The binder covered a surface of strands and loops on a DUF3127 domain-containing protein from Bacteroidota: a glycine-rich loop and two tryptophans, a patch of charged residues, and a pair of tyrosines.

Target sequence: MSTEITGKVVKILPEQKGQGKNGTWVKQEFVIETMDQYPKKACFSAWGDKTAAIKQLITGDEITVSFNIESREYNERWYTDLRAWKIVKGSQTTSSPNINDAPPLSENDIPPEEESSDLPF

The starting design, a 78-residue helical minibinder: SLEKKEAIKDINMALSFLDEMEEQGDKSPAGIFDAANFAKDALREYGYSQYVARVDRAAFNLRSLIRALEKIRKEIEN

Co-folded model of the target and the binder:
Amino acid sequence: MSTEITGKVVKILPEQKGQGKNGTWVKQEFVIETMDQYPKKACFSAWGDKTAAIKQLITGDEITVSFNIESREYNERWYTDLRAWKIVKGSQTTSSPNINDAPPLSENDIPPEEESSDLPF
Amino acid sequence: SLEKKEAIKDINMALSFLDEMEEQGDKSPAGIFDAANFAKDALREYGYSQYVARVDRAAFNLRSLIRALEKIRKEIEN
Repeated sequence: MSTEITGKVVKILPEQKGQGKNGTWVKQEFVIETMDQYPKKACFSAWGDKTAAIKQLITGDEITVSFNIESREYNERWYTDLRAWKIVKGSQTTSSPNINDAPPLSENDIPPEEESSDLPF
Repeated sequence: SLEKKEAIKDINMALSFLDEMEEQGDKSPAGIFDAANFAKDALREYGYSQYVARVDRAAFNLRSLIRALEKIRKEIEN
């Protein structure tokens, strides 16, 4: 099940790593904010070789994240995990980010643009 | 095969993370779920989906998840 979302990087958390008798591990998290009318933050994690793309990110980068989503119940609470497996800089030709074809947010509150062109000055 | 090698590599990474949790006395559900979900993703990706339910059932505590992953690794290696 392939899911993608596009947003702006707002935080890159420190890489976590360690080792044990079965070898080494590495994990890193990052947060994006969607750029629609009602912005939302999403925190993604990546493991192992998938963390290499995170090292190329800086805050403010526009990226498209391909991820897996899975939730588990523990003590009658649901915990959701977003695991990134592909990161691409810039907006791609892929569909707009959504969760199973959800429509984009309403455009009723269009930002003002009277400052763009055609000012009397 | 390449799929076998990649699956074992990711299982070893999950086990390494869980081993460190065990050494530190960390039994947090979030860490257990992180490692389990990572392992399940790898098993699905590399053609070992038959093991996913076993990982899922074992992820109720740290020790059971470690044991399940170790056994799955041995089965894949054979």

The binder's first helix lay against the loop and the target's Trp25 and Trp47. Its second ran across the charged patch to the target's Tyr74 and Tyr79. All structures and changes in binding described here were computed, not measured.

## Step 1: M13L and D34E

With M13L and D34E, predicted binding was far looser than for the starting design, the first incumbent. In helix 1, the binder's Met13 had rested on target Trp25, Trp47 and Gly48, while in helix 2 its Asp34 had formed a salt bridge with target Lys27. Both substitutions were conservative, but the variant could not be placed reliably, so no new contacts explained the loss. The starting design stayed.

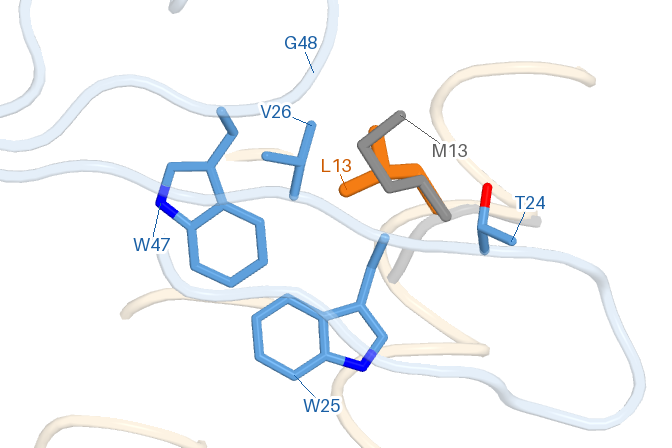
M13L, with the old side chain gray, the new one orange, and target residues including Trp25, Trp47 and Gly48 blue. Here and below, any dashes link polar atoms that lie close in one sampled model; only those that persist from model to model count as bonds in the text.

## Step 2: D19E and F38V

Following D19E and F38V, the target was predicted to be bound better, and this variant became the incumbent. Glu19 in helix 1 kept the aspartate's hydrogen bond to target Asn22 and, being one carbon longer, also reached target Lys21, touching it and hydrogen bonding to its backbone. Val38 in helix 2 met target Trp47, as the larger phenylalanine had, and the binder's Asp34 now met that ring too. Either substitution could have supplied the gain.

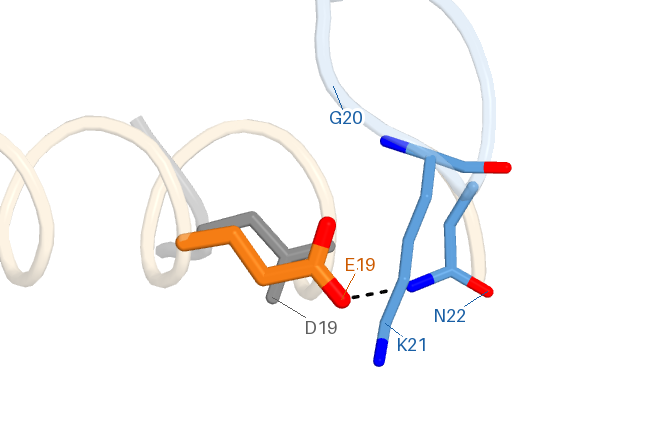
D19E beside target Gly20, Lys21 and Asn22.

## Step 3: N12S and F33R

The N12S and F33R variant was predicted to bind far less tightly than the incumbent and was dropped. The binder's Asn12 had touched target Asn22, and its Phe33 had nestled among target Arg72, Tyr74 and Tyr79. No trustworthy complex emerged. Trading an aromatic ring for a positive charge beside Arg72 was a plausible cause, though N12S may have contributed.

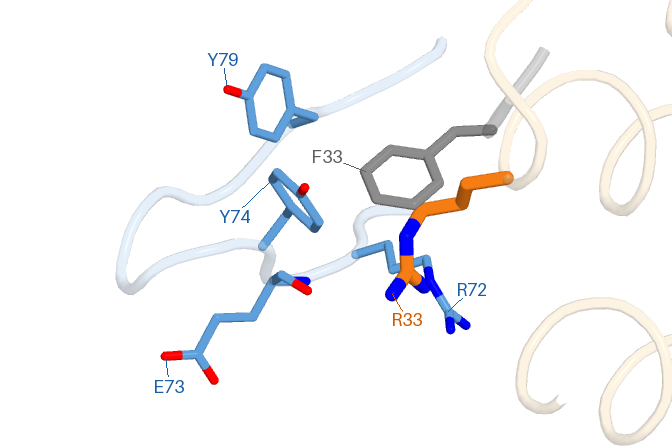
F33R, overlaid on the earlier pose, with target Arg72, Tyr74 and Tyr79.

## Step 4: E20D and D34E

E20D with D34E gave tighter modelled binding and a new incumbent. Asp20 in helix 1 preserved the glutamate's hydrogen bond and packing with target Trp25. The binder's Glu34 retained the Lys27 salt bridge and Trp47 contact, though it now lay near target Glu29 as well as Asp81. The binder's Ser16 also exchanged hydrogen bonds to the backbone of target Gly20 and Gly23 for one to that of Thr24. These shifts did not clearly account for the gain.

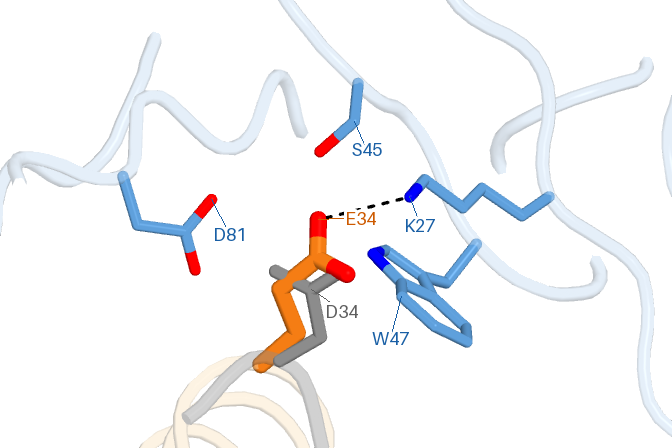
D34E among target Lys27, Trp47 and Asp81.

## Step 5: F17Y

After F17Y, the target was expected to be bound about as well as by the incumbent, which stayed. Either ring at this helix 1 position lay against target Trp25 and Trp47. The added hydroxyl apparently fitted but found no hydrogen bond to the target.

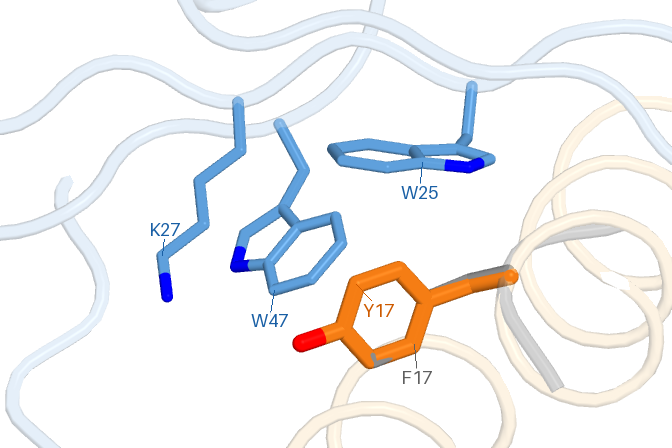
F17Y with target Trp25, Lys27 and Trp47.

## Step 6: E34V

The E34V variant bound less tightly than the incumbent in the prediction and was set aside. Valine touched target Trp47 and Asp81 and removed a negative charge from acidic surroundings, but it gave up the salt bridge to target Lys27. That bridge seemed to be worth more than the relief from repulsion.

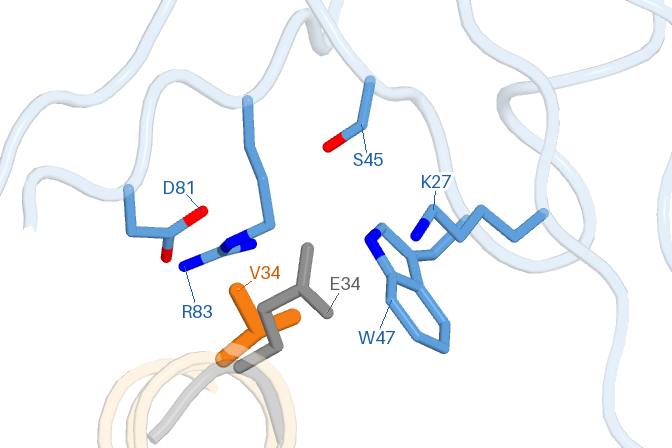
E34V with target Lys27, Trp47, Asp81 and Arg83.

## Step 7: S16W

S16W made computed binding far looser than the incumbent's, so serine stayed. Ser16 in helix 1 had sat against target Gly23 and Thr24, hydrogen bonding to the latter's backbone. The variant had no dependable placement, but an indole was probably too bulky for so close an approach to the main chain.

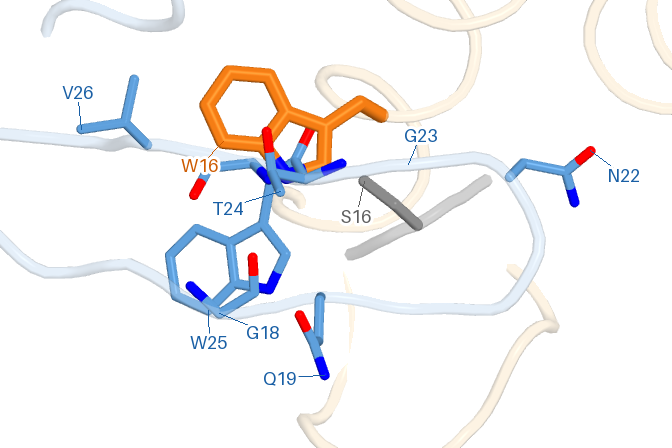
S16W, overlaid on the earlier pose, with target Asn22, Gly23, Thr24 and Trp25.

## Step 8: E34D and A59I

Following E34D and A59I, the target was predicted to be bound far worse than by the incumbent, and neither was kept. The binder's Asp34 still reached target Lys27 and Trp47. In a binder loop, Ile59 pressed on target Arg72, which alanine had only grazed, and the backbone hydrogen bond between binder Asp56 and that arginine disappeared. Crowding there may have mattered, but its effect could not be separated from shortening the acid.

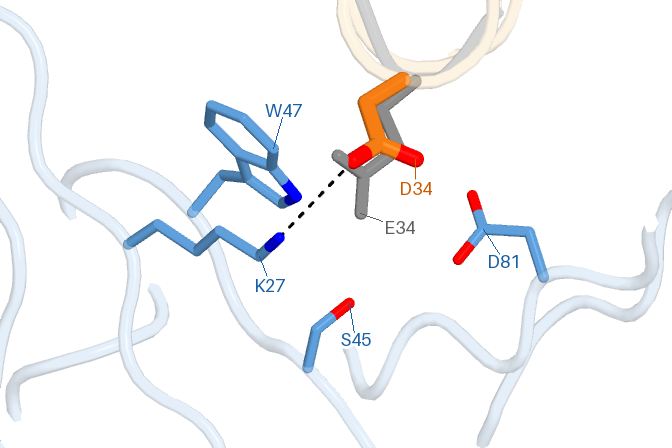
E34D among target Lys27, Trp47 and Asp81.

## Step 9: P29W and V38Y

The P29W and V38Y variant was modelled as binding far less tightly than the incumbent and was discarded. In helix 2, Pro29 had leaned on target Tyr74, and Val38 on target Trp47. Either large aromatic might have disturbed the seating of this helix, but without a credible complex that remained conjecture.

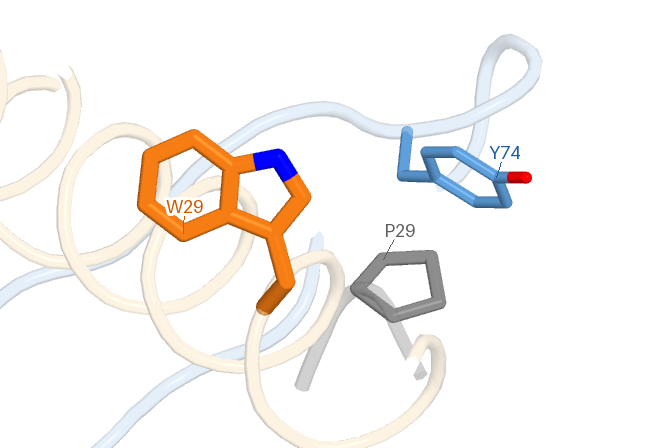
P29W, overlaid on the earlier pose, beside target Tyr74.

## Step 10: M13L and V38P

With M13L and V38P, expected binding was far looser, and the incumbent stood. The binder's Leu13 reached both target tryptophans but lacked methionine's contact with Gly48, while its Pro38 still touched Trp47. Such modest contact changes explained little. Proline lacks the amide hydrogen that a helix uses for backbone bonding, so strain in helix 2 was a reasonable suspicion.

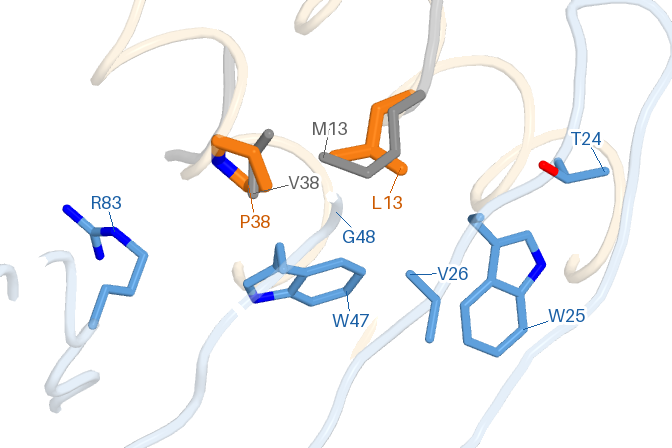
M13L and V38P with target Trp25, Trp47, Gly48 and Arg83.

## Step 11: F17Y and N37V

After F17Y and N37V, the target was computed to be bound worse than by the incumbent, and the pair was dropped. The binder's Tyr17 kept both tryptophan contacts. Asn37 in helix 2 had hydrogen bonded to target Asp81 and lain against Glu70 and Arg83, whereas valine scarcely reached any of them. Since F17Y alone had been neutral, losing the polar amide was the likelier cause.

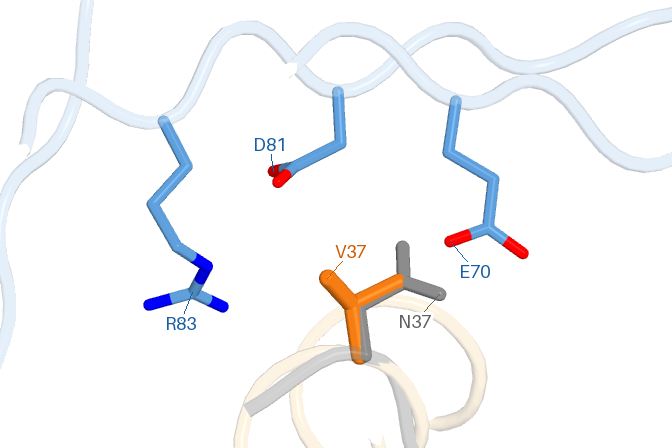
N37V facing target Glu70, Asp81 and Arg83.

## Step 12: N37I

The N37I variant was predicted to bind less tightly than the incumbent, so asparagine stayed. Isoleucine did reach target Glu70 and Asp81, but lost the Arg83 contact and could not hydrogen bond to Asp81. Together with the valine result, this suggested that the charged patch preferred a polar partner to a hydrophobic filler.

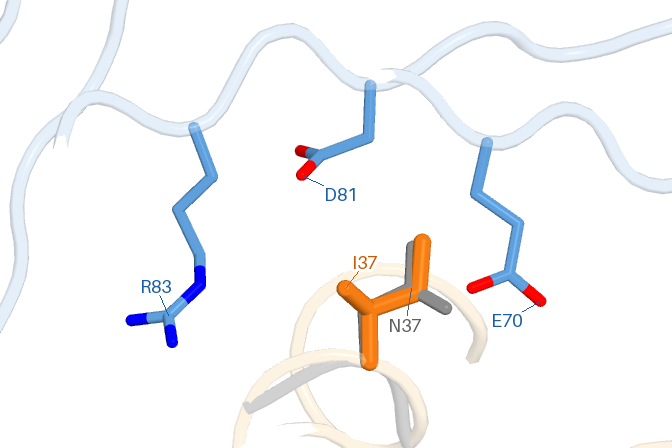
N37I, with the old binder overlaid on the new pose, near target Glu70, Asp81 and Arg83.

## Step 13: M13L

M13L alone gave tighter predicted binding, and the variant became the incumbent. Leucine covered target Trp25, Trp47 and Gly48 as methionine had, and the binder's Ser16 regained contact with Trp25. A less flexible hydrophobic side chain may have suited this site, depending on its surroundings. The result pointed to V38P as the liability in step 10. It also showed that Leu13 and Glu34, so unfavorable together in step 1, were compatible once binder positions 19, 20 and 38 had changed.

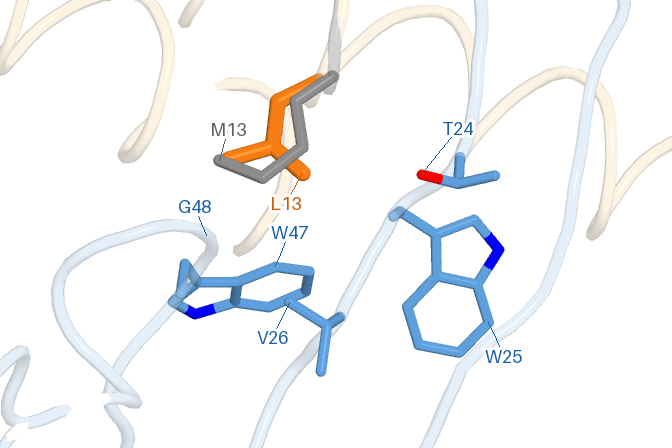
M13L against target Trp25, Trp47 and Gly48.

## Step 14: N12R

Following N12R, the target was expected to be bound worse than by the incumbent, which was retained. Asn12 in helix 1 had only brushed target Asn22, while arginine lay against it and hydrogen bonded to its backbone. The added contacts left the loss unexplained.

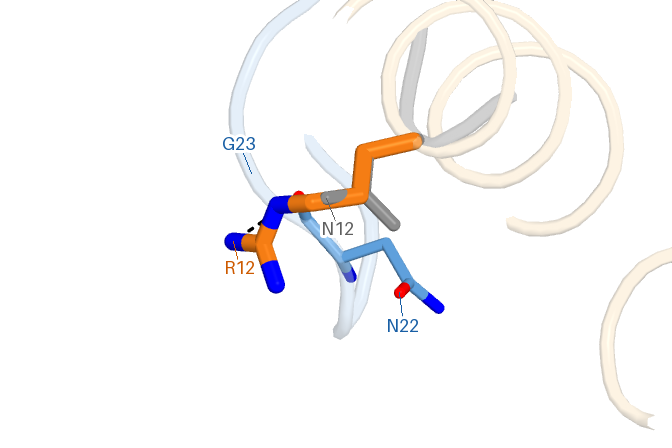
N12R beside target Asn22 and Gly23.

## Step 15: A30L

The A30L variant was computed to bind about as tightly as the incumbent and was not adopted. Like alanine, leucine at this helix 2 position touched target Tyr79. The binder's Pro29 lost that ring, however, and its Phe33 traded target Tyr74 and Tyr79 for Ser71 and Asp81. The extra bulk seemed merely to redistribute the packing.

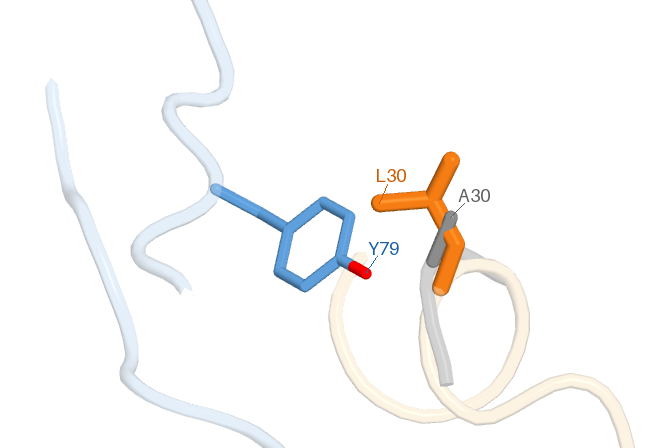
A30L beside target Tyr79.

## Step 16: N12S and P29I

With N12S and P29I, modelled binding was far looser, and the incumbent stayed. The binder's Asn12 had made only glancing contact with target Asn22, whereas its Pro29 had rested on target Tyr74 and Tyr79. No reliable placement was found. Losing the proline's compact fit was one possible cause, but neither substitution was tested alone.

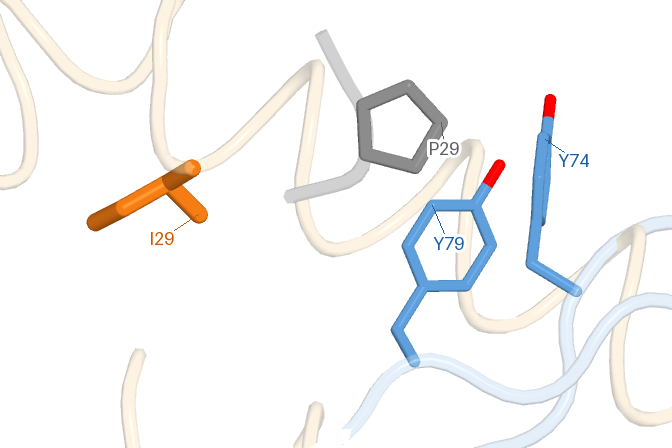
P29I, overlaid on the earlier pose, with target Tyr74 and Tyr79.

## The resulting design

The best design came from step 13 and carried M13L, D19E, E20D, D34E and F38V. It had a confidently modelled interface and was predicted to bind far better than the start.

Its sequence: SLEKKEAIKDINLALSFLEDMEEQGDKSPAGIFEAANVAKDALREYGYSQYVARVDRAAFNLRSLIRALEKIRKEIEN

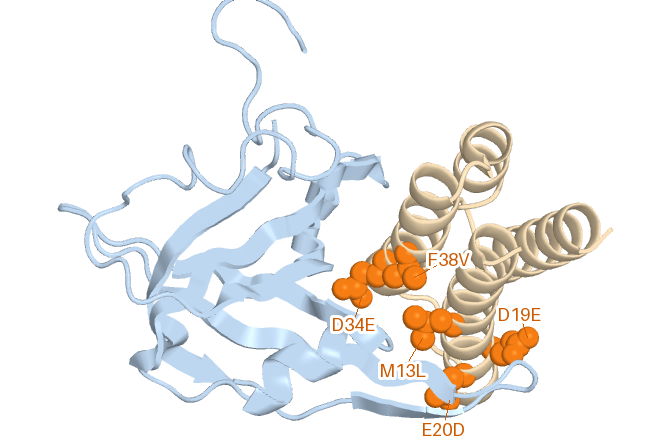
The whole final complex, with the target pale blue, the binder pale orange and the side chains that differ from the start as orange spheres.

## What the target wanted

Over target Trp25 and Trp47, the predictions favored hydrophobic binder residues: leucine at 13, phenylalanine or tyrosine at 17, and valine at 38. Around the target's glycine-rich loop they favored a small serine at binder position 16, with Glu19 and Asp20 supplying hydrogen bonds. The substitutions at 19, 20, 34 and 38 arrived in pairs, so their individual gains remained uncertain.

Across the charged patch, the favored binder offered an acid at 34 to target Lys27 and an amide at 37 to target Asp81. Its Pro29 and Phe33 covered the target's tyrosines, and its Lys9, Lys40, Asp41, Arg44 and Asp56 formed salt bridges whose importance went untested.

The predictions argued against tryptophan at binder position 16, arginine at 12, branched hydrophobic residues at 34 or 37, and proline at 38. Less certainly, because the evidence came only from paired substitutions, they also discouraged replacing the binder's Pro29 or Phe33, or introducing Ser12, Tyr38 or Ile59.